# Editing a minibinder against a YkgJ family cysteine cluster protein

The target is a YkgJ family cysteine cluster protein from Hyphomicrobiales.

Target sequence: MAERSCGGCTMCCKVLGIVELDKPAARWCPHCDIGRACRIYEDRPGECRTFHCIWLLRESFGPEWRPDRSKFVMYGSTDKAAFVINVDPTAPDAWRRKPFYENFKQWAVGAVRDHTQLIVMVGDRATVILPDRDVPLGPVAPGDRIVSRRVTVDGKERIEPRVDRAAE

Starting binder: GKYRIDENMGSYDYSIDISDELLDLSRGLYRVTYTAINLKTGKTVTGTEDIYVNYYDDDDGFFFFFFVELDDERFFFFVEVPKQ

In silico complex, binder last:
Amino acid sequence: MAERSCGGCTMCCKVLGIVELDKPAARWCPHCDIGRACRIYEDRPGECRTFHCIWLLRESFGPEWRPDRSKFVMYGSTDKAAFVINVDPTAPDAWRRKPFYENFKQWAVGAVRDHTQLIVMVGDRATVILPDRDVPLGPVAPGDRIVSRRVTVDGKERIEPRVDRAAE
Amino acid sequence: GKYRIDENMGSYDYSIDISDELLDLSRGLYRVTYTAINLKTGKTVTGTEDIYVNYYDDDDGFFFFFFVELDDERFFFFVEVPKQ
């Protein structure tokens, strides 16, 4: 049985930074035929070959979640130790639309339980999504880490995200 | 639960306990479906298992995600648990 295909979606070629190609995040890759396909698909660099779009892998996400329509790409990120929602900066509030935002708030409950993070990226700017609040962190550079500390305030656990800046 | 990932380097078996993630579910029959992604290689494995949940809570399904590190590799799990 054929698996789901991108169907003309090329959003990951925009939002992802690709070190091997010197392609900054949030800029169209020079090898991308926008709205059609990657021109070098069979010879993609390792970073692109190892990338997997959650929409592509999970058919339970309907067509409104396809990244060129939703304006964001969803994936698990090793360097951020987080589930990342990487938003096209030309539509910076797209992740707040129905039904996306309600789902993200529900997912955040599980992320806290499982000691992981749900992070929205718009360009280089990060927001950590928590069940009770969204925490904007401003710019995050390559090499920076987003870490969350669990603290007790008035007898209640509170999650305090922050950016650990890379040395230098 | 116990998850098995088969990669091109042969069978690579490991078991992951997701019992704590299921505590919020109402009593009933669920179908666990998952995708596990090796973040180093990009290889994926999917699986399905029917489970019976005996916990007393009010949720009828959800999904969750987590990371597992094994043998210097990091896996990202995306799990859905719809009630039957």

All structures and binding outcomes here are computed predictions, not measurements.

## The helix and the binder's sheet

Step 1 is E21→K/T44→K/E49→F. Binder E21, on the helix, rests against target R113 near the like-charged D114. Binder T44 touches target H52, and E49 has no steady contact. Predicted outcome: a gain of affinity, making this the incumbent. K21 forms a salt bridge with target D114 and a backbone hydrogen bond to R113, K44 reaches target L57 as well as H52, and F49 stays unengaged. Charge pairing or longer reach may help, but no edit can be credited alone.

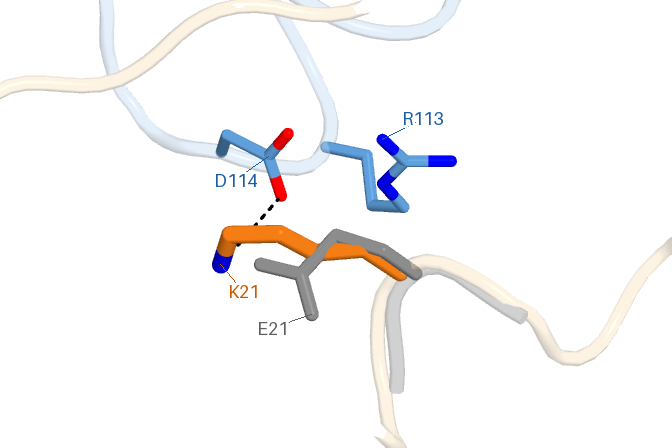
Binder E21→K beside target R113 and D114, with the old side chain gray, the new one orange and target residues blue. These views use one predicted model apiece and draw its polar contacts as dashes; the text counts only contacts that most of the models share.

Step 2 is K21→R/F76→Y. Binder K21 pairs with target D114, and F76 lies against target G76 and F83. The variant is predicted to fall far behind the incumbent. No reliable pose emerges. Arginine keeps the charge, so one suspect is the tyrosine hydroxyl, which is costly to bury without a partner.

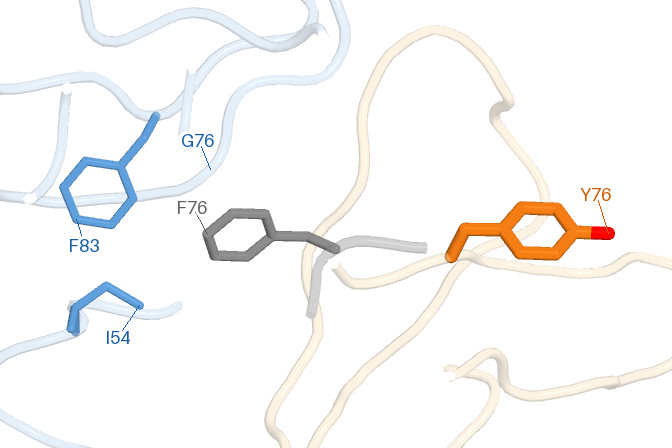
Binder F76→Y, overlaid on the incumbent's pose, with target I54, G76 and F83.

Step 3 is Y34→L/L39→F/R74→L. Binder Y34 grazes target R58, L39 sits against target G76 and T78, and R74 hydrogen-bonds to the T78 backbone. The modelled effect on binding is severely detrimental. The binder cannot be placed with confidence, so the cause is unclear, though two edits alter the packing around target T78.

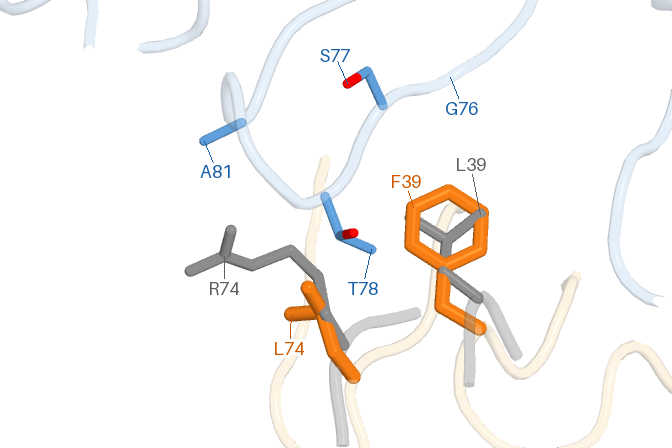
Binder L39→F/R74→L with target G76, S77, T78 and A81.

Step 4 is K21→E/T33→Q/R74→T. Binder K21 bridges to target D114, T33 brushes target R58, and R74 bonds to the backbone of target T78. Expected binding is about unchanged, and the incumbent stays. E21 again sits near a like charge, Q33 still only brushes R58, and T74 gives up the hydrogen bond. Unless the edits compensate for one another, neither the salt bridge nor that bond seems essential.

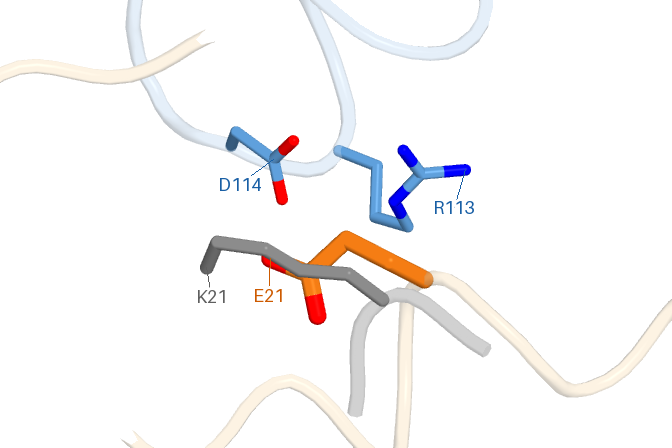
Binder K21→E with target R113 and D114.

## The aromatic face and its neighbors

Step 5 is F65→W. Binder F65, on strand 5, contacts target F83, A111, T116, Q117 and L118. Predicted outcome: a gain of affinity, and W65 is carried forward. Tryptophan gives up target Q117 but adds W107 and a hydrogen bond to T116. The larger ring probably suits this mostly nonpolar patch, with its polar threonine, somewhat better.

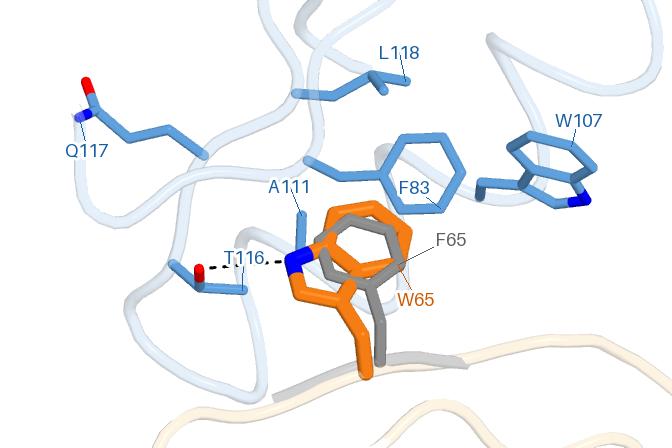
Binder F65→W among target F83, W107, A111, T116, Q117 and L118.

Step 6 is I5→L/L23→K/K40→R. Binder I5 and L23 have no lasting target contact, and K40 skims target T50. This binder is predicted to underperform the incumbent. The new residues are just as detached, so contacts do not explain the loss. An effect on the binder's own fold is possible.

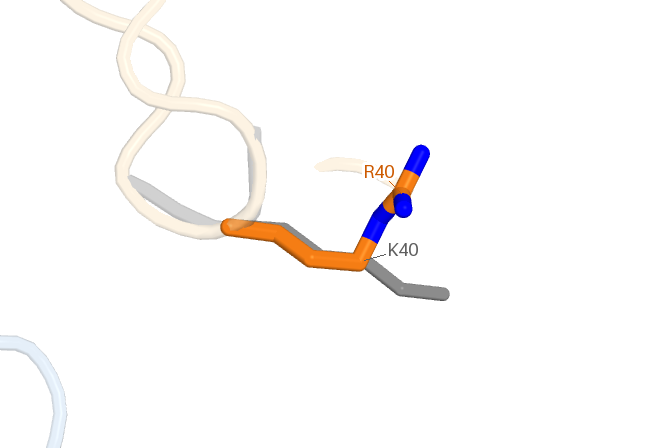
Binder K40→R, with no target residue close enough to draw.

Step 7 is L39→P/F62→L/F67→V. Binder L39 leans on target T78, F62 grazes target R113, and F67 covers target A81 and A82. The computed effect on binding is strongly unfavorable. No dependable pose is found. Proline may distort the loop, or valine may be too short to cover the alanines.

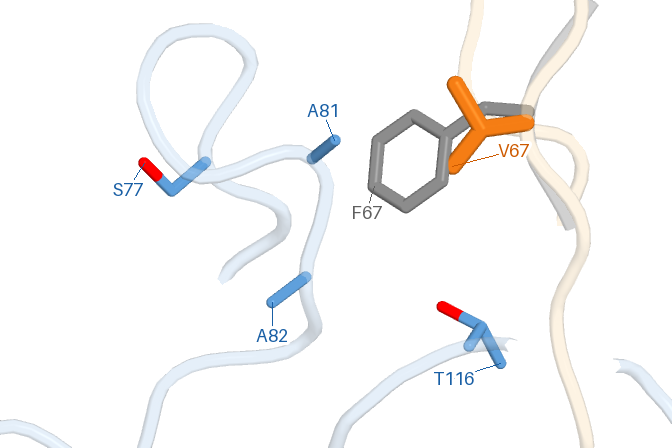
Binder F67→V with target S77, A81, A82 and T116.

Step 8 is K44→N/W65→M/R74→H. Binder K44 touches target H52 and L57, W65 fills the patch by target F83, and R74 bonds to target T78. The prediction for binding is a decline. N44 loses target H52, M65 loses target A111 and L118, and H74 touches T78 without the hydrogen bond. All three side chains are smaller, and thinner coverage may account for the result.

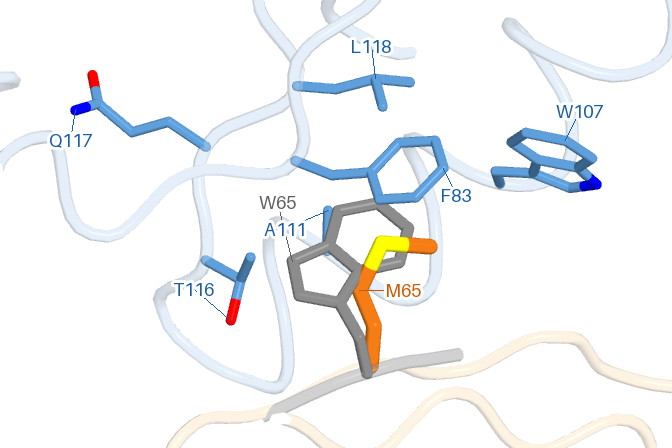
Binder W65→M among target F83, W107, A111, T116, Q117 and L118.

Step 9 is F62→Y/F63→W/F78→R. Binder F62 is marginal to target R113, F63 nestles against target F61, F83 and W107, and F78 lies on target I54, L57 and R58. Predicted outcome: a large loss of affinity. The pose becomes uncertain. R78 would put a positive charge against nonpolar residues and another arginine, and W63 may crowd the target's rings.

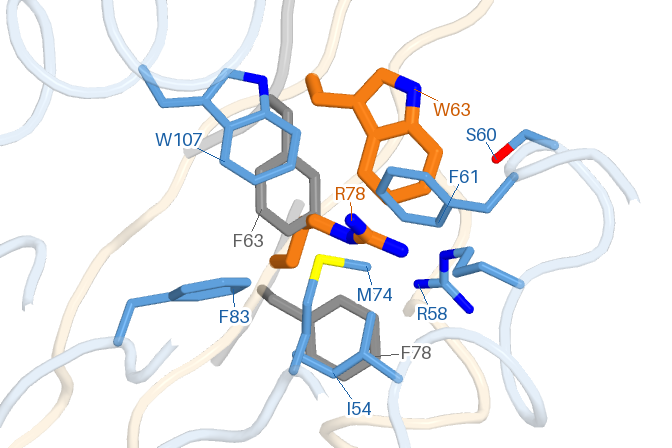
Binder F63→W/F78→R, overlaid on the incumbent's pose, with target I54, R58, S60, F61, M74, F83 and W107.

## Loops and strands near target T78 and R58

Step 10 is L39→K/D57→N. Binder L39 rests on target T78, while D57 has no steady partner. The variant is predicted to do far worse than the incumbent. The pose shifts: K39 holds no contact, N57 grazes target Q106, and binder K21 leaves target R113 and D114. Losing the leucine's packing may be responsible, though this pair cannot establish that.

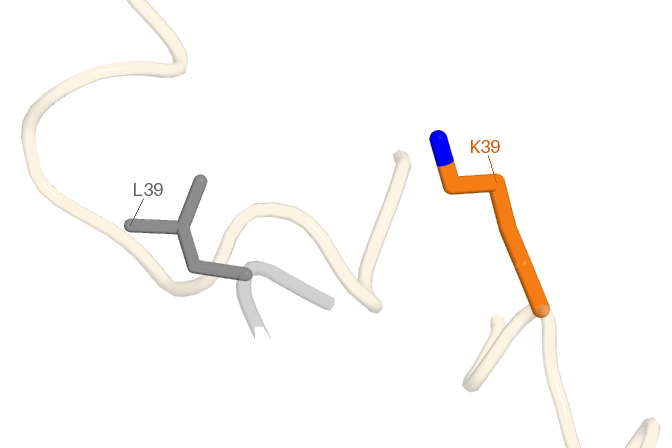
Binder L39→K, with no target residue close enough to draw.

Step 11 is T35→Y/R74→V. Binder T35 hydrogen-bonds to target R58, and R74 to the backbone of target T78. The modelled effect on binding is detrimental. Y35 now lies on target L57 and V74 on T78, so both bonds give way to packing. Since step 4 tolerated losing the bond at 74, position 35 is the likelier cause.

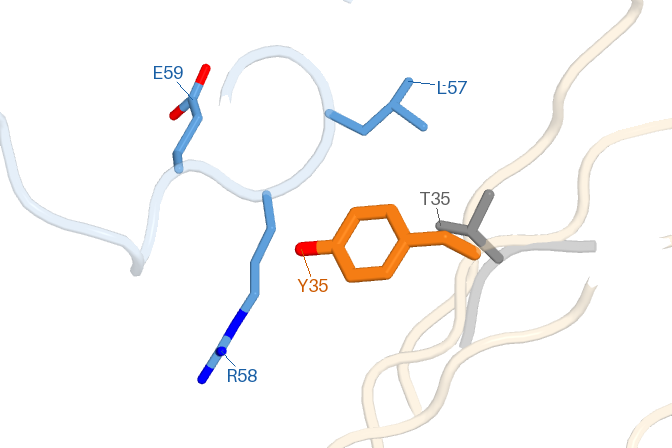
Binder T35→Y with target L57, R58 and E59.

Step 12 is I18→L/K21→D/K44→E. Binder I18 has no regular contact, K21 engages target R113 and D114, and K44 touches target H52 and L57. Expected binding declines steeply. The binder adopts a different pose, in which none of the new residues holds the target. Glutamate at 21 was tolerated in step 4, so the shorter aspartate, the acid at 44 or the double charge reversal may be the trouble.

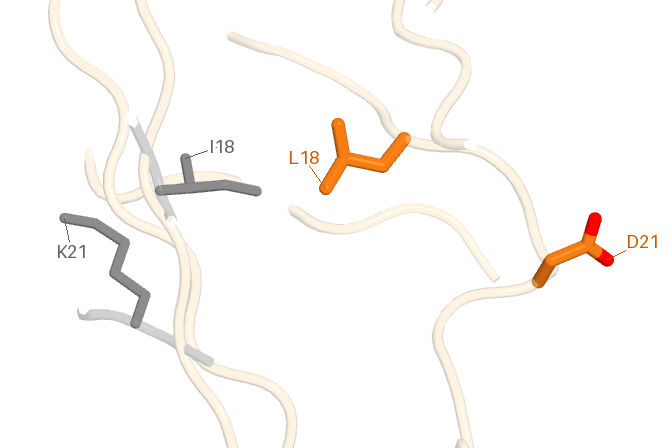
Binder K21→D/I18→L, with no target residue close enough to draw.

Step 13 is L39→K alone, at the binder leucine that touches target T78. Predicted outcome: a large loss of affinity. As in step 10, K39 finds no partner, the pose shifts, and binder K21 parts from target R113 and D114. This edit therefore suffices without D57→N. The nonpolar contact probably helps seat the whole binder, and a flexible, charged side chain cannot replace it.

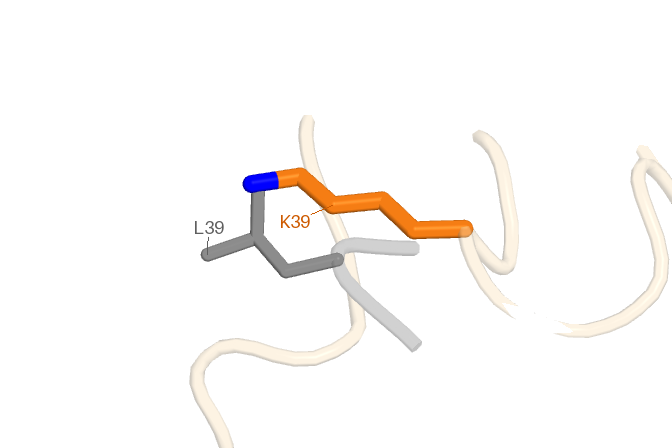
The single binder edit L39→K, with no target residue near enough to show.

Step 14 is K40→E/E80→Q. Binder K40 skims target T50, while E80 forms a salt bridge with target R58 and a hydrogen bond to S60. This binder is predicted to trail the incumbent by a wide margin. E40 only brushes target T50 and T78. Q80 still touches R58 and bonds to the target L57 backbone, but both original polar links vanish, as does binder T35's bond to R58. The missing charge at 80 is a plausible cause, though E40 may contribute.

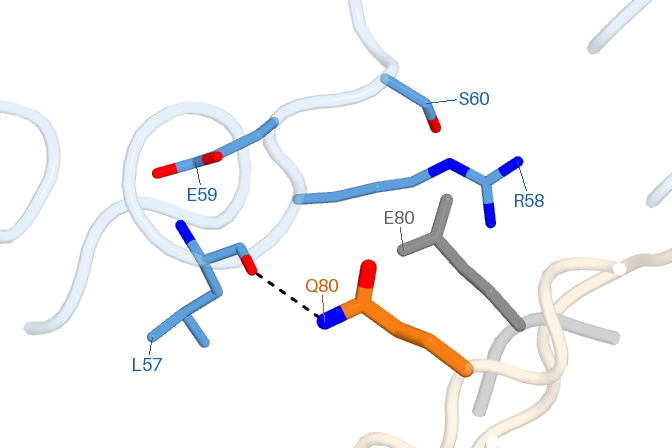
Binder E80→Q with target L57, R58, E59 and S60.

## Position 21 and the central strands

Step 15 is K21→Q/F62→L. Binder K21 is salt-bridged to target D114, and F62 just reaches target R113. The computed effect on binding is favorable, and this becomes the incumbent. Q21 still lies against R113 and D114 and hydrogen-bonds to the latter, while L62 has no steady contact. A neutral amide may suit these oppositely charged neighbors, but the contacts do not show which edit helps.

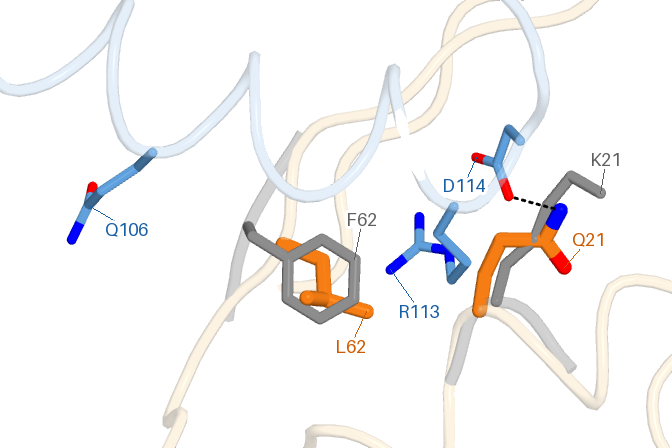
Binder K21→Q/F62→L with target Q106, R113 and D114.

Step 16 is K44→Q/F63→Y/E80→R. Binder K44 touches target H52 and L57, F63 sits among target F61, F83 and W107, and E80 pairs with target R58. The prediction for binding is a sharp decline. In a different pose, Q44 and Y63 lose contact and R80 bonds to the backbone of target H115. Repulsion from R58 or a hydroxyl among the aromatic rings could disfavor the original placement.

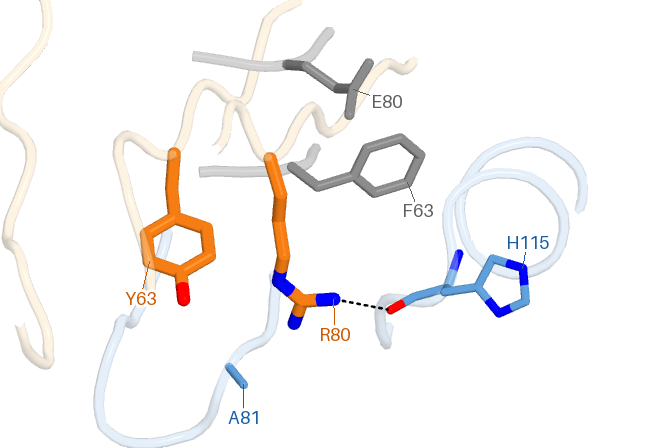
Binder E80→R/F63→Y with target A81 and H115.

Step 17 is K40→R, at the binder lysine that skims target T50. Predicted outcome: essentially no change in affinity, so the incumbent stays. Arginine keeps the charge and the faint contact. This suggests that the loss in step 6 came from I5→L or L23→K.

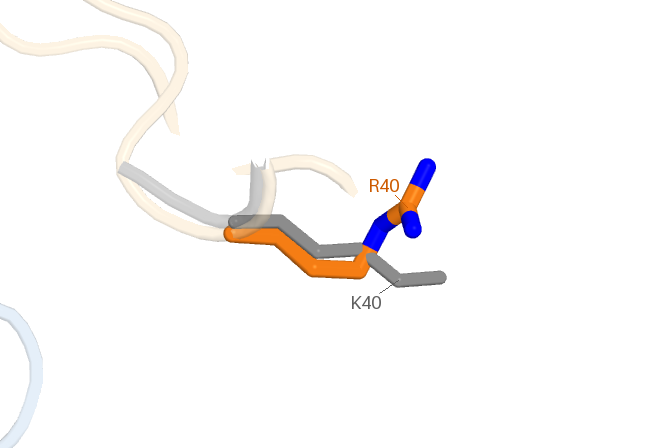
Binder K40→R, with no target residue near enough to show.

Step 18 is Q21→K/W65→F. Binder Q21 hydrogen-bonds to target D114, and W65 contacts the patch around target F83, including W107 and T116. The variant is predicted to perform like the incumbent, which is retained. K21 restores the salt bridge, while F65 trades target W107 and the T116 hydrogen bond for Q117. Tryptophan's advantage thus seems to depend on context. This variant differs from the step 1 design only by F62→L, so matching a later incumbent hints that L62 helps, for reasons the contacts do not reveal.

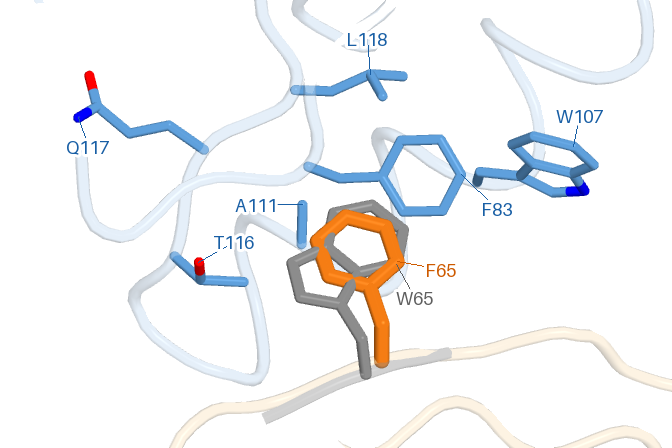
Binder W65→F among target F83, W107, A111, T116, Q117 and L118.

## The interface as a whole

The best design comes from step 15 and carries E21→Q/T44→K/E49→F/F62→L/F65→W. It is predicted to bind far better than the starting binder, with a confidently modelled interface.

Final binder: GKYRIDENMGSYDYSIDISDQLLDLSRGLYRVTYTAINLKTGKKVTGTFDIYVNYYDDDDGLFFWFFVELDDERFFFFVEVPKQ

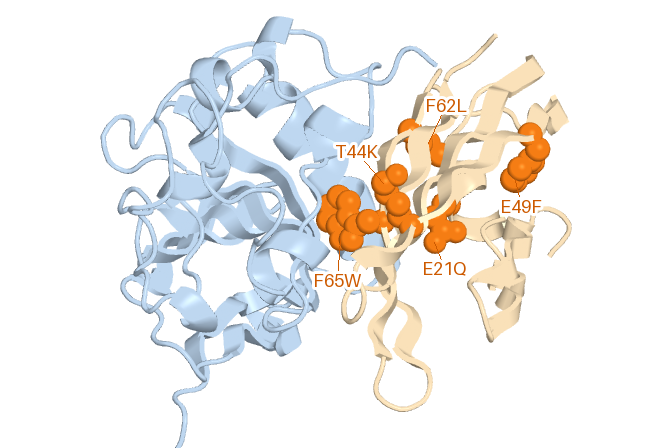
The whole final complex, with the target pale blue, the binder pale orange and side chains that differ from the start as orange spheres.

The predictions favor an aromatic face over the target's nonpolar surface. Binder F63 and W65 cover the region around target F83 and W107, and phenylalanine can also serve at 65. Binder F67 covers target A81 and A82, F76 meets I54, G76 and F83, and F78 meets I54, L57 and R58. Every variant that replaces F63, F67, F76 or F78 fares far worse, though always alongside other edits.

Around that face, the predictions favor leucine at binder 39 against target T78, and an acid at 80 with threonine at 35 to hold target R58. Binder K44 lies on target H52 and L57. Near target R113 and D114, glutamine or lysine suits binder 21, and binder D24 pairs with R113. Binder 40 accepts lysine or arginine, and 74 can tolerate threonine.

The clearest edit to avoid is lysine at binder 39. With less certainty, the predictions also disfavor removing or reversing the charge at 80, making both 21 and 44 acidic, and adding hydroxyls or charges to the aromatic face.